Mutating a nanobody against an OmpA-like domain

The target, an OmpA-like domain-containing protein from unclassified Deltaproteobacteria (possibly just one domain of it): MPLLDKIAISISRYANTLRIEGHTDNVAINSPAFPSNWELSTARANSIVHYLIEKHGFKGAKLSVTGYAEYRPIADNASEAGRKLNRRVDIVMLSRKGAQGEALKFDGE

The starting nanobody (VHH): EVQLVESGGGLVQAGGSLRLSCVASGIDVEKSLLAWYRQPPGNERDWVATIYDDILVYADSVKGRFTVSRDNAKNTLYLQMNSLEPEDTATYYCWDYQNNIWGQGTLVTVSS

Modelled complex:
């Protein structure tokens, strides 16, 4: 999707280190590829890292990956709507220095 | 006829919490690239967070304290703000990237 590319391009203009955080809902998984939600969440984050490096030339030294499994929910796992919100990737642009008005410019007028 | 309407701002003491809402019409929040920005008094707008599909991007200054989410059935974008600090005082705006439409904003004041 072109919008994902625009996010990557906007992020790439900054020297920030990025932390890529993978998350799952609380539905247990146990398969050969993903023995637990720990593996699944880490793999979700890894997919974004590979995309950033391979498609947008991000430097690996500026990236880190963390999987949180189901233990950092942002919505109630009791509903399907909440579980959908929890199945996500968070990208954190780690600040070296405060340039608040210039942190990220998504075509900001 | 894209419209975004923010609400939920107010006065809160440091350490407190607020949840902002951005009700959208004319777009589908599920398929949109949407963002929260804030404008501190006397300053320029600062980016806070962005959501697109299952990818959320946060400024370091708010990660861990602020959470973006949405309710597709209500076509509404949310910003949950916890552990508020006086530096979070600002008018908060939601923004739709594709149409370049801003809401009118909702004021958040954090007292020490």
């Amino acid at each position: 999707m072109p919008l994902l590319d625009k996010i990557a391009i906007s992020i790439s203009r900054y020297a920030n280190t990025l932390r890529i955080e993978g998350h799952t809902d609380n539905v247990a998984i146990n398969s050969p590829a993903f023995p637990s939600n720990w593996e699944l969440s880490t793999a979700r984050a890894n997919s974004i890292v590979h995309y950033l490096i391979e498609k947008h030339g991000f430097k690996g030294a500026k990236l880190s990956v963390t999987g949180y499994a189901e233990y950092r929910p942002i919505a109630d796992n009791a509903s399907e709507a909440g579980r959908k919100l929890n199945r996500r990737v968070d990208i954190v642009m780690l600040s070296r220095k405060g340039a608040q008005g210039e942190a990220l410019k998504f075509d900001g007028e | 006829e894209v419209q975004l309407v923010e609400s939920g701002g107010g006065l809160v003491q440091a350490g407190g919490s607020l949840r902002l809402s951005c009700v959208a019409s004319g777009i589908d929040v599920e398929k949109s690239l949407l963002a929260w920005y804030r404008q501190p008094p006397g300053n320029e707008r600062d980016w806070v967070a962005t959501i697109y599909d299952d990818i959320l991007v946060y400024a370091d200054s708010v990660k861990g304290r602020f959470t973006v989410s949405r309710d597709n059935a209500k076509n509404t974008l949310y910003l949950q703000m916890n552990s508020l600090e006086p530096e979070d005082t600002a008018t908060y705006y939601c923004w739709d990237y594709q149409n370049n439409i801003w809401g009118q904003g909702t004021l958040v004041t954090v007292s020490s």

The target site spans strand residues E21 and R88 through M93, helix residues including L3, K6, I7, I11, I48, K84 and L85, and loop residues I74, R87, L94 and S95. Numbering runs sequentially along each chain, with no antibody scheme. All structures and binding changes here come from computation rather than laboratory measurement.

Each candidate is built on and compared with the working design, meaning the best so far. Initially that is the starting nanobody, which has no reliable placement on the target.

1. With Y52L in CDR2 and N100M in CDR3, predicted binding is weaker. An aromatic ring and a polar amide both give way to nonpolar chains, but neither nanobody is placed with confidence, so contacts cannot explain the loss. Neither mutation is kept.

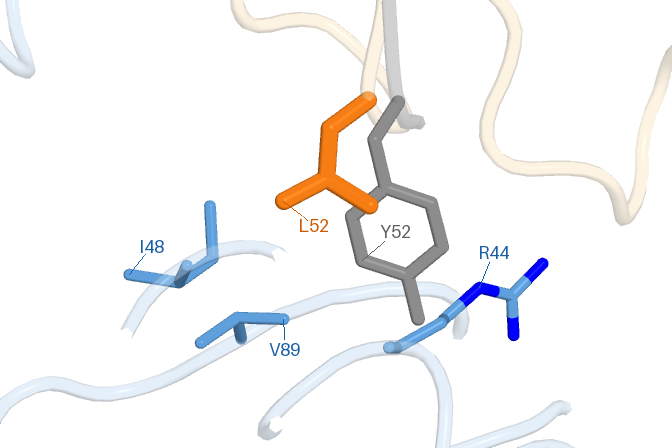
Y52L near target R44, I48 and V89, with the old binder laid onto the new pose (old side chain gray, new one orange, target residues blue). Throughout, dashed lines are the polar contacts of just the one model drawn; the text goes by what most predictions agree on, which may be fewer bonds.

2. Y97E in CDR3 is predicted to be harmful. It trades a broad aromatic surface for a negative charge. What that charge faces is unknown, because the placement remains uncertain, and Y97 stays.

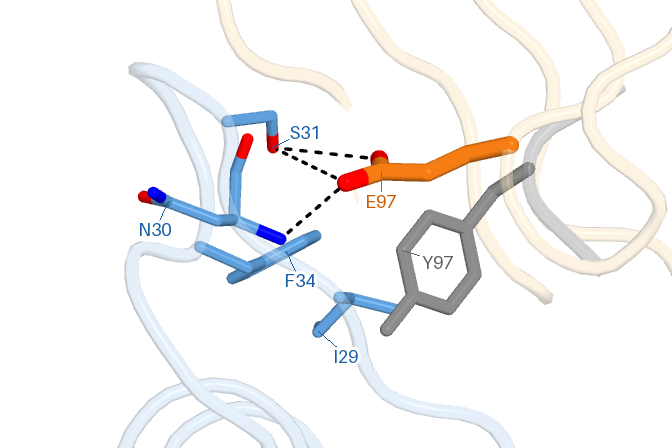
Y97E near target I29, N30, S31 and F34, with the old binder laid onto the new pose.

3. Pairing L33D in CDR1 with Y52L makes computed binding go down. Again there is no dependable interface to inspect. Both candidates containing Y52L fare worse, but each carries a second mutation, so the blame cannot be assigned.

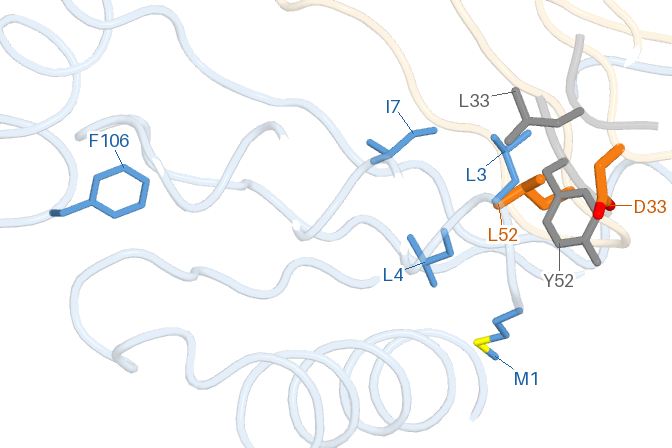
L33D and Y52L with target M1, L3, L4, I7 and F106.

4. For V57I in CDR2, predicted affinity is higher. The nanobody now has a well-defined position, with its I57 against target I7, I91 and M93. The extra carbon plausibly helps fill this hydrophobic patch between helix and strand. This candidate becomes the working design.

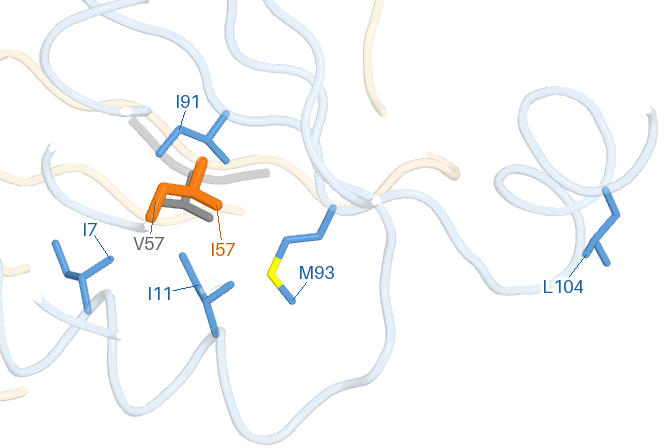
V57I among target I7, I11, I91 and M93.

5. L33I with L56E in CDR2 has a strongly negative predicted effect, and the placement becomes uncertain. In the working design, binder L33 rests on target L3 and I7. Binder L56 lies against target R88 and D90, while its backbone hydrogen-bonds to those of target V89 and I91, as neighbouring strands do in a sheet. Glutamate might be repelled by D90 despite the nearby arginine, or the differently branched isoleucine might fit the helix poorly.

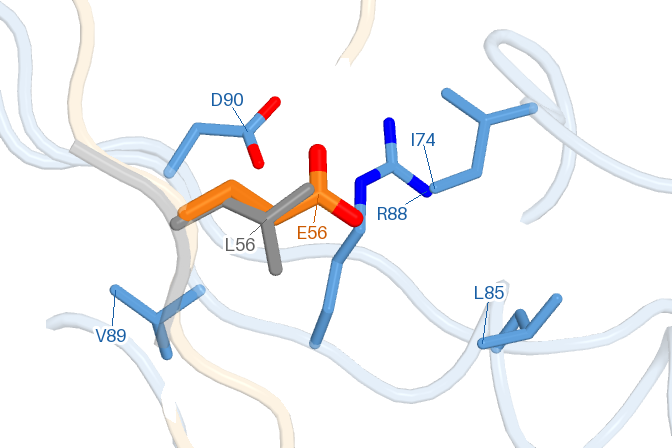
L56E laid onto the earlier pose, near target I74, L85, R88, V89 and D90.

6. Predicted binding is much weaker with E30D and L33W, both in CDR1. Beforehand, binder E30 forms a salt bridge with target K84 and binder L33 touches target L3 and I7; afterwards, no arrangement is trustworthy. Aspartate keeps the charge but may fall short of the lysine, and tryptophan may crowd the helix. Either could account for the loss.

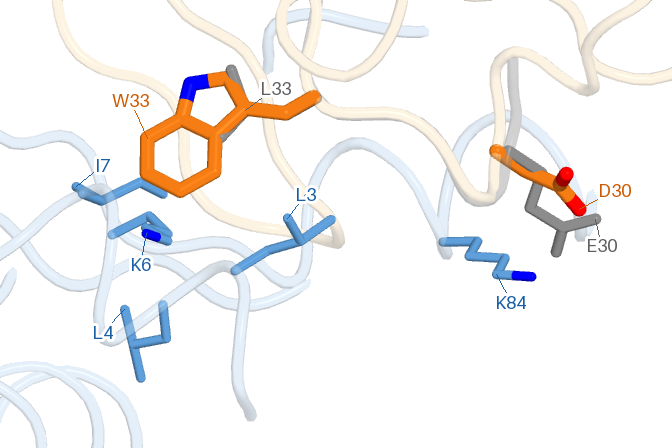
E30D and L33W laid onto the earlier pose, with target L3, K6, I7 and K84.

7. L56K alone sends computed binding sharply down. Leucine's contacts with target R88 and D90 give way to an unresolved interface. Lysine could in principle pair with D90, but it would also sit beside the positive R88. Together with candidate 5, this suggests that a full charge of either sign suits this spot poorly.

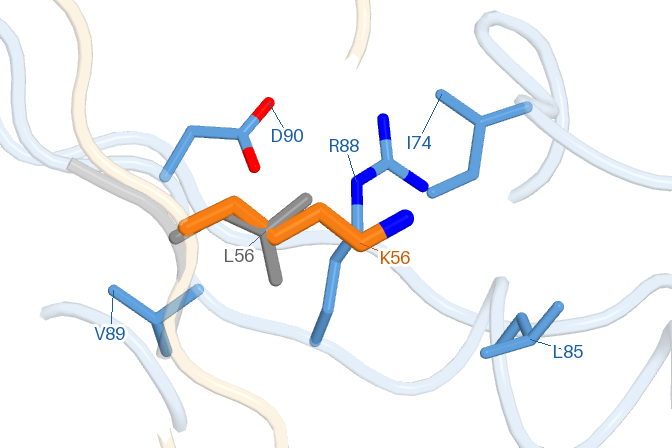
L56K laid onto the earlier pose, beside target R88, V89 and D90.

8. The CDR3 mutations Y97E and Q98W are predicted to be very harmful. Binder Y97 normally covers target L3 and K6, with binder Q98 also touching L3, and the candidate cannot be placed reliably. Any attraction between glutamate and K6 may be too little to replace the ring's packing, though the bulky tryptophan could equally be responsible.

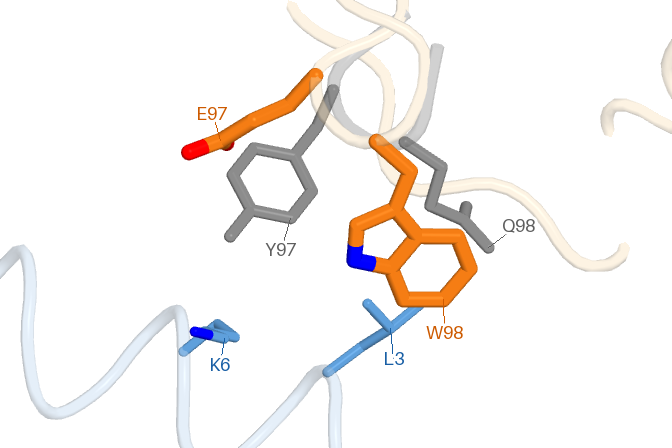
Y97E and Q98W laid onto the earlier pose, next to target L3 and K6.

9. With Y58W in CDR2, predicted binding is much stronger. Like tyrosine, tryptophan lies against target D90 and makes backbone hydrogen bonds with target I91 and M93. Elsewhere, binder L56 loses contact with target R88. Position 58 gains no new partner to explain the improvement, though the larger ring may cover the strand better. W58 joins I57 in the working design.

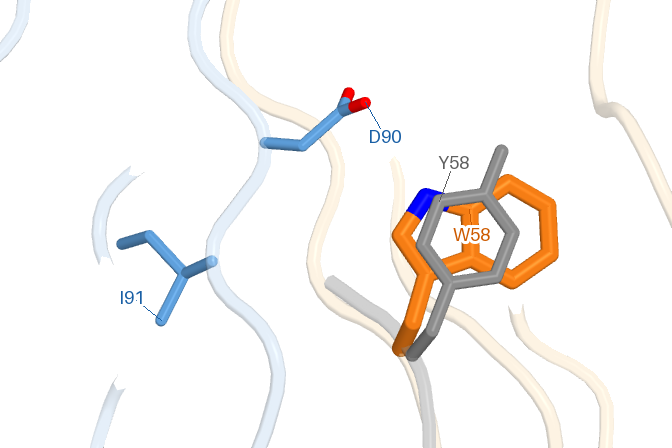
Y58W beside target D90 and I91.

10. The predicted effect of Q98I is negative. Glutamine touches target L3, whereas isoleucine reaches both L3 and K6, so added contact does not guarantee a gain. A polar amide may be the better neighbour for that lysine's charge. Q98 stays.

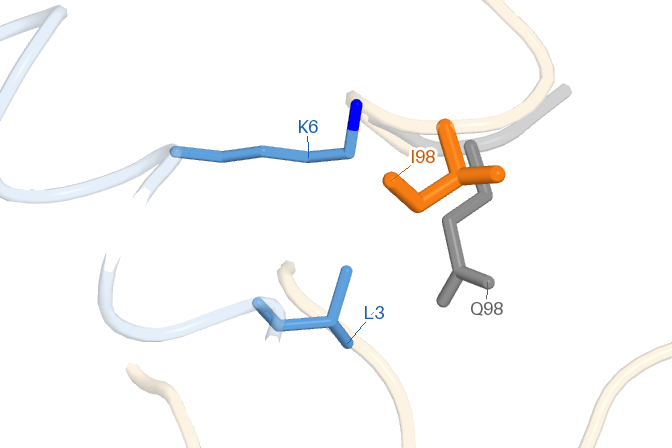
Q98I with target L3 and K6.

11. L56H together with I57V, a return to the starting valine, makes computed binding go up. Histidine preserves the backbone bonds to target V89 and I91. Valine keeps target I91 and M93 but gives up I7 and I11, which isoleucine reaches in the working design, and binder D60 gains a hydrogen bond to target S95. Histidine, polar and mostly neutral, may suit the charged surroundings, although this candidate does not separate the two mutations. Both are carried forward.

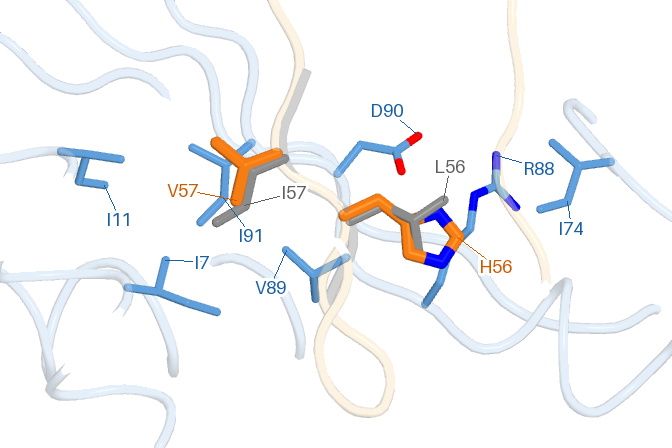
L56H and I57V with target I7, I11, I74 and R88 through I91.

12. D54E in CDR2 is predicted to be harmless, leaving binding about the same. Either residue hydrogen-bonds to the backbone of target V89 through its own backbone, which probably explains why a longer acidic side chain matters little. The working design retains D54.

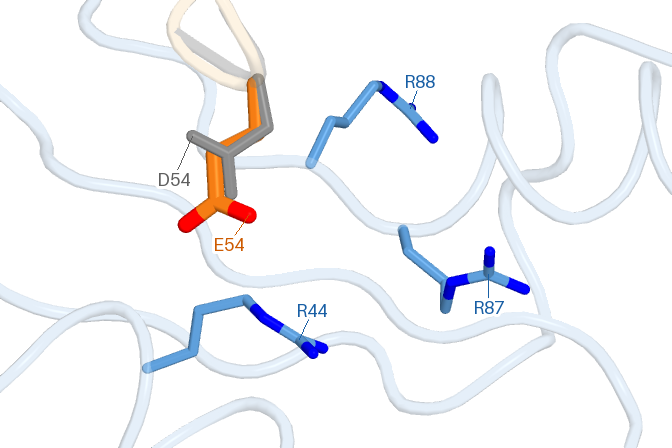
D54E near target R44, R87 and R88.

13. Predicted affinity is lower after the reversion W58Y. Tyrosine still touches target D90 and keeps the backbone bonds to target I91 and M93. However, binder V57 no longer meets target M93 and binder K63 stops packing against target D90, while binder H56 picks up target R88. Tryptophan, which stays, may therefore help seat its neighbours.

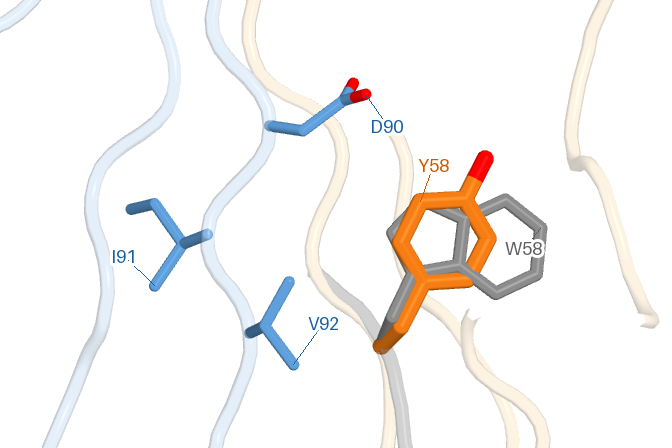
W58Y beside target D90, I91 and V92.

14. Combining L33F with D54K makes predicted binding far weaker. Phenylalanine adds target K6 to leucine's contact with target I7, and lysine retains the backbone bond to target V89, so no lost contact explains the drop. The ring may be too large for the helix surface, or the reversed charge may be unwelcome near target R87 and R88. Both mutations are dropped.

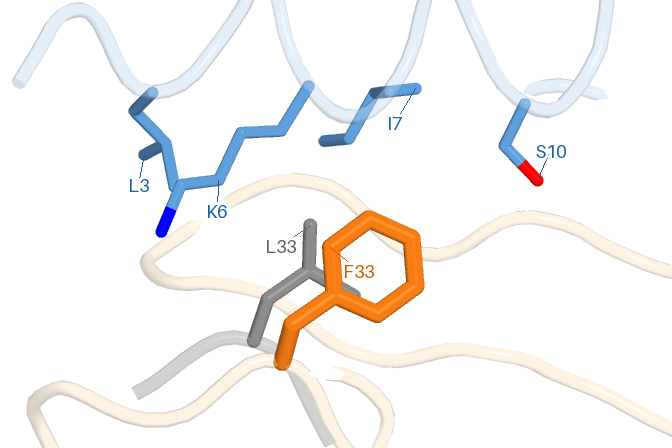
L33F with target L3, K6, I7 and S10.

15. Y52V with H56L has a large negative predicted effect. Valine still touches target L3 and I7, though it offers much less surface than tyrosine. Leucine keeps the backbone bonds and adds target R88. Elsewhere, binder Q98 gains target K6, while framework residues T67 and S69 lose target I74 and L85, respectively. The nanobody seems to shift, and either mutation could be the cause.

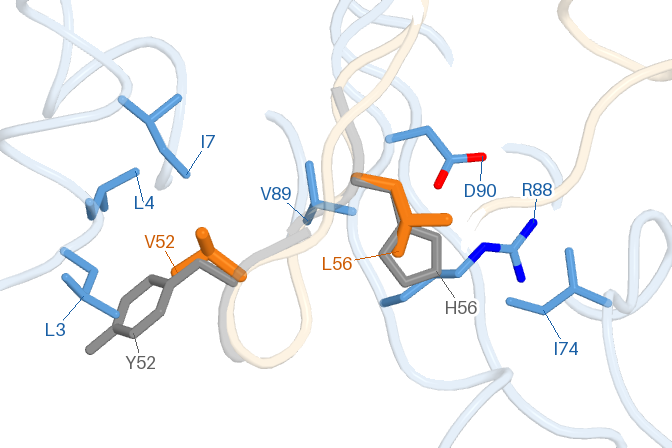
Y52V and H56L with target L3, I7, I74, R88 and D90.

16. With W58V, computed binding goes down steeply. Tryptophan lies on target D90 and pairs its backbone with target I91 and M93, whereas the valine version has no convincing placement. The order of tryptophan, then tyrosine, then valine suggests that a broad ring here supports the strand pairing.

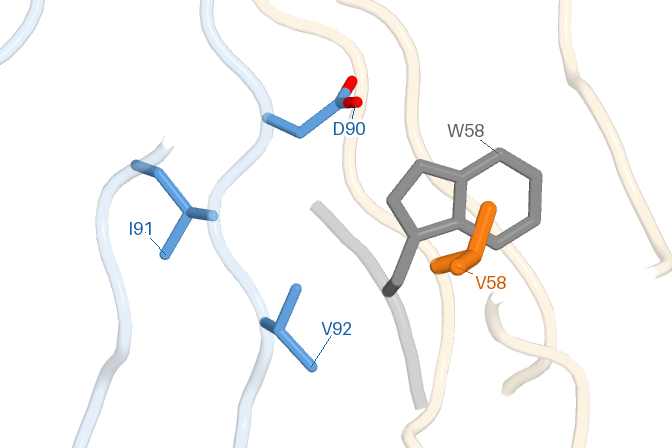
W58V laid onto the earlier pose, beside target D90, I91 and V92.

The best design overall is candidate 11: EVQLVESGGGLVQAGGSLRLSCVASGIDVEKSLLAWYRQPPGNERDWVATIYDDIHVWADSVKGRFTVSRDNAKNTLYLQMNSLEPEDTATYYCWDYQNNIWGQGTLVTVSS

It differs from the start only by L56H and Y58W, since position 57 returns to valine. Its predicted binding is far stronger than the starting nanobody's, and its modelled interface is confident.

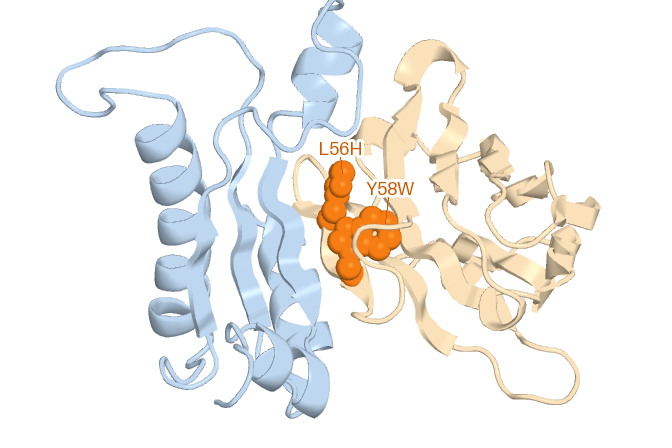
The final complex, with the target pale blue, the binder pale orange and the side chains changed by L56H and Y58W as orange spheres.

The predictions favor a binder whose CDR2 runs alongside the target strand, with the backbone at positions 54, 56 and 58 bonding to target V89, I91 and M93. The clearest side-chain preference is for a large aromatic at 58, with tryptophan the best of those tried. Position 56 does best uncharged, although histidine's advantage over leucine is never isolated, and 54 accepts either acidic residue. Between them, hydrophobic binder I55 and V57 cover target I48, I91 and M93.

Around that core, the favored design sets L33, Y52 and Y97 against the target helix bearing L3, K6 and I7, and keeps a polar glutamine at 98. Its framework also contributes: W47 meets target M93, D60 hydrogen-bonds to target S95, K63 forms salt bridges with target E21 and D90, and T67 and S69 touch target I74 and L85.

In the binder, the predictions argue directly against lysine at 56, a smaller residue at 58 and isoleucine at 98. On the less certain evidence of paired mutations, they also discourage bulky rings at 33, a smaller side chain at 52, lysine at 54 and glutamate at 56 or 97.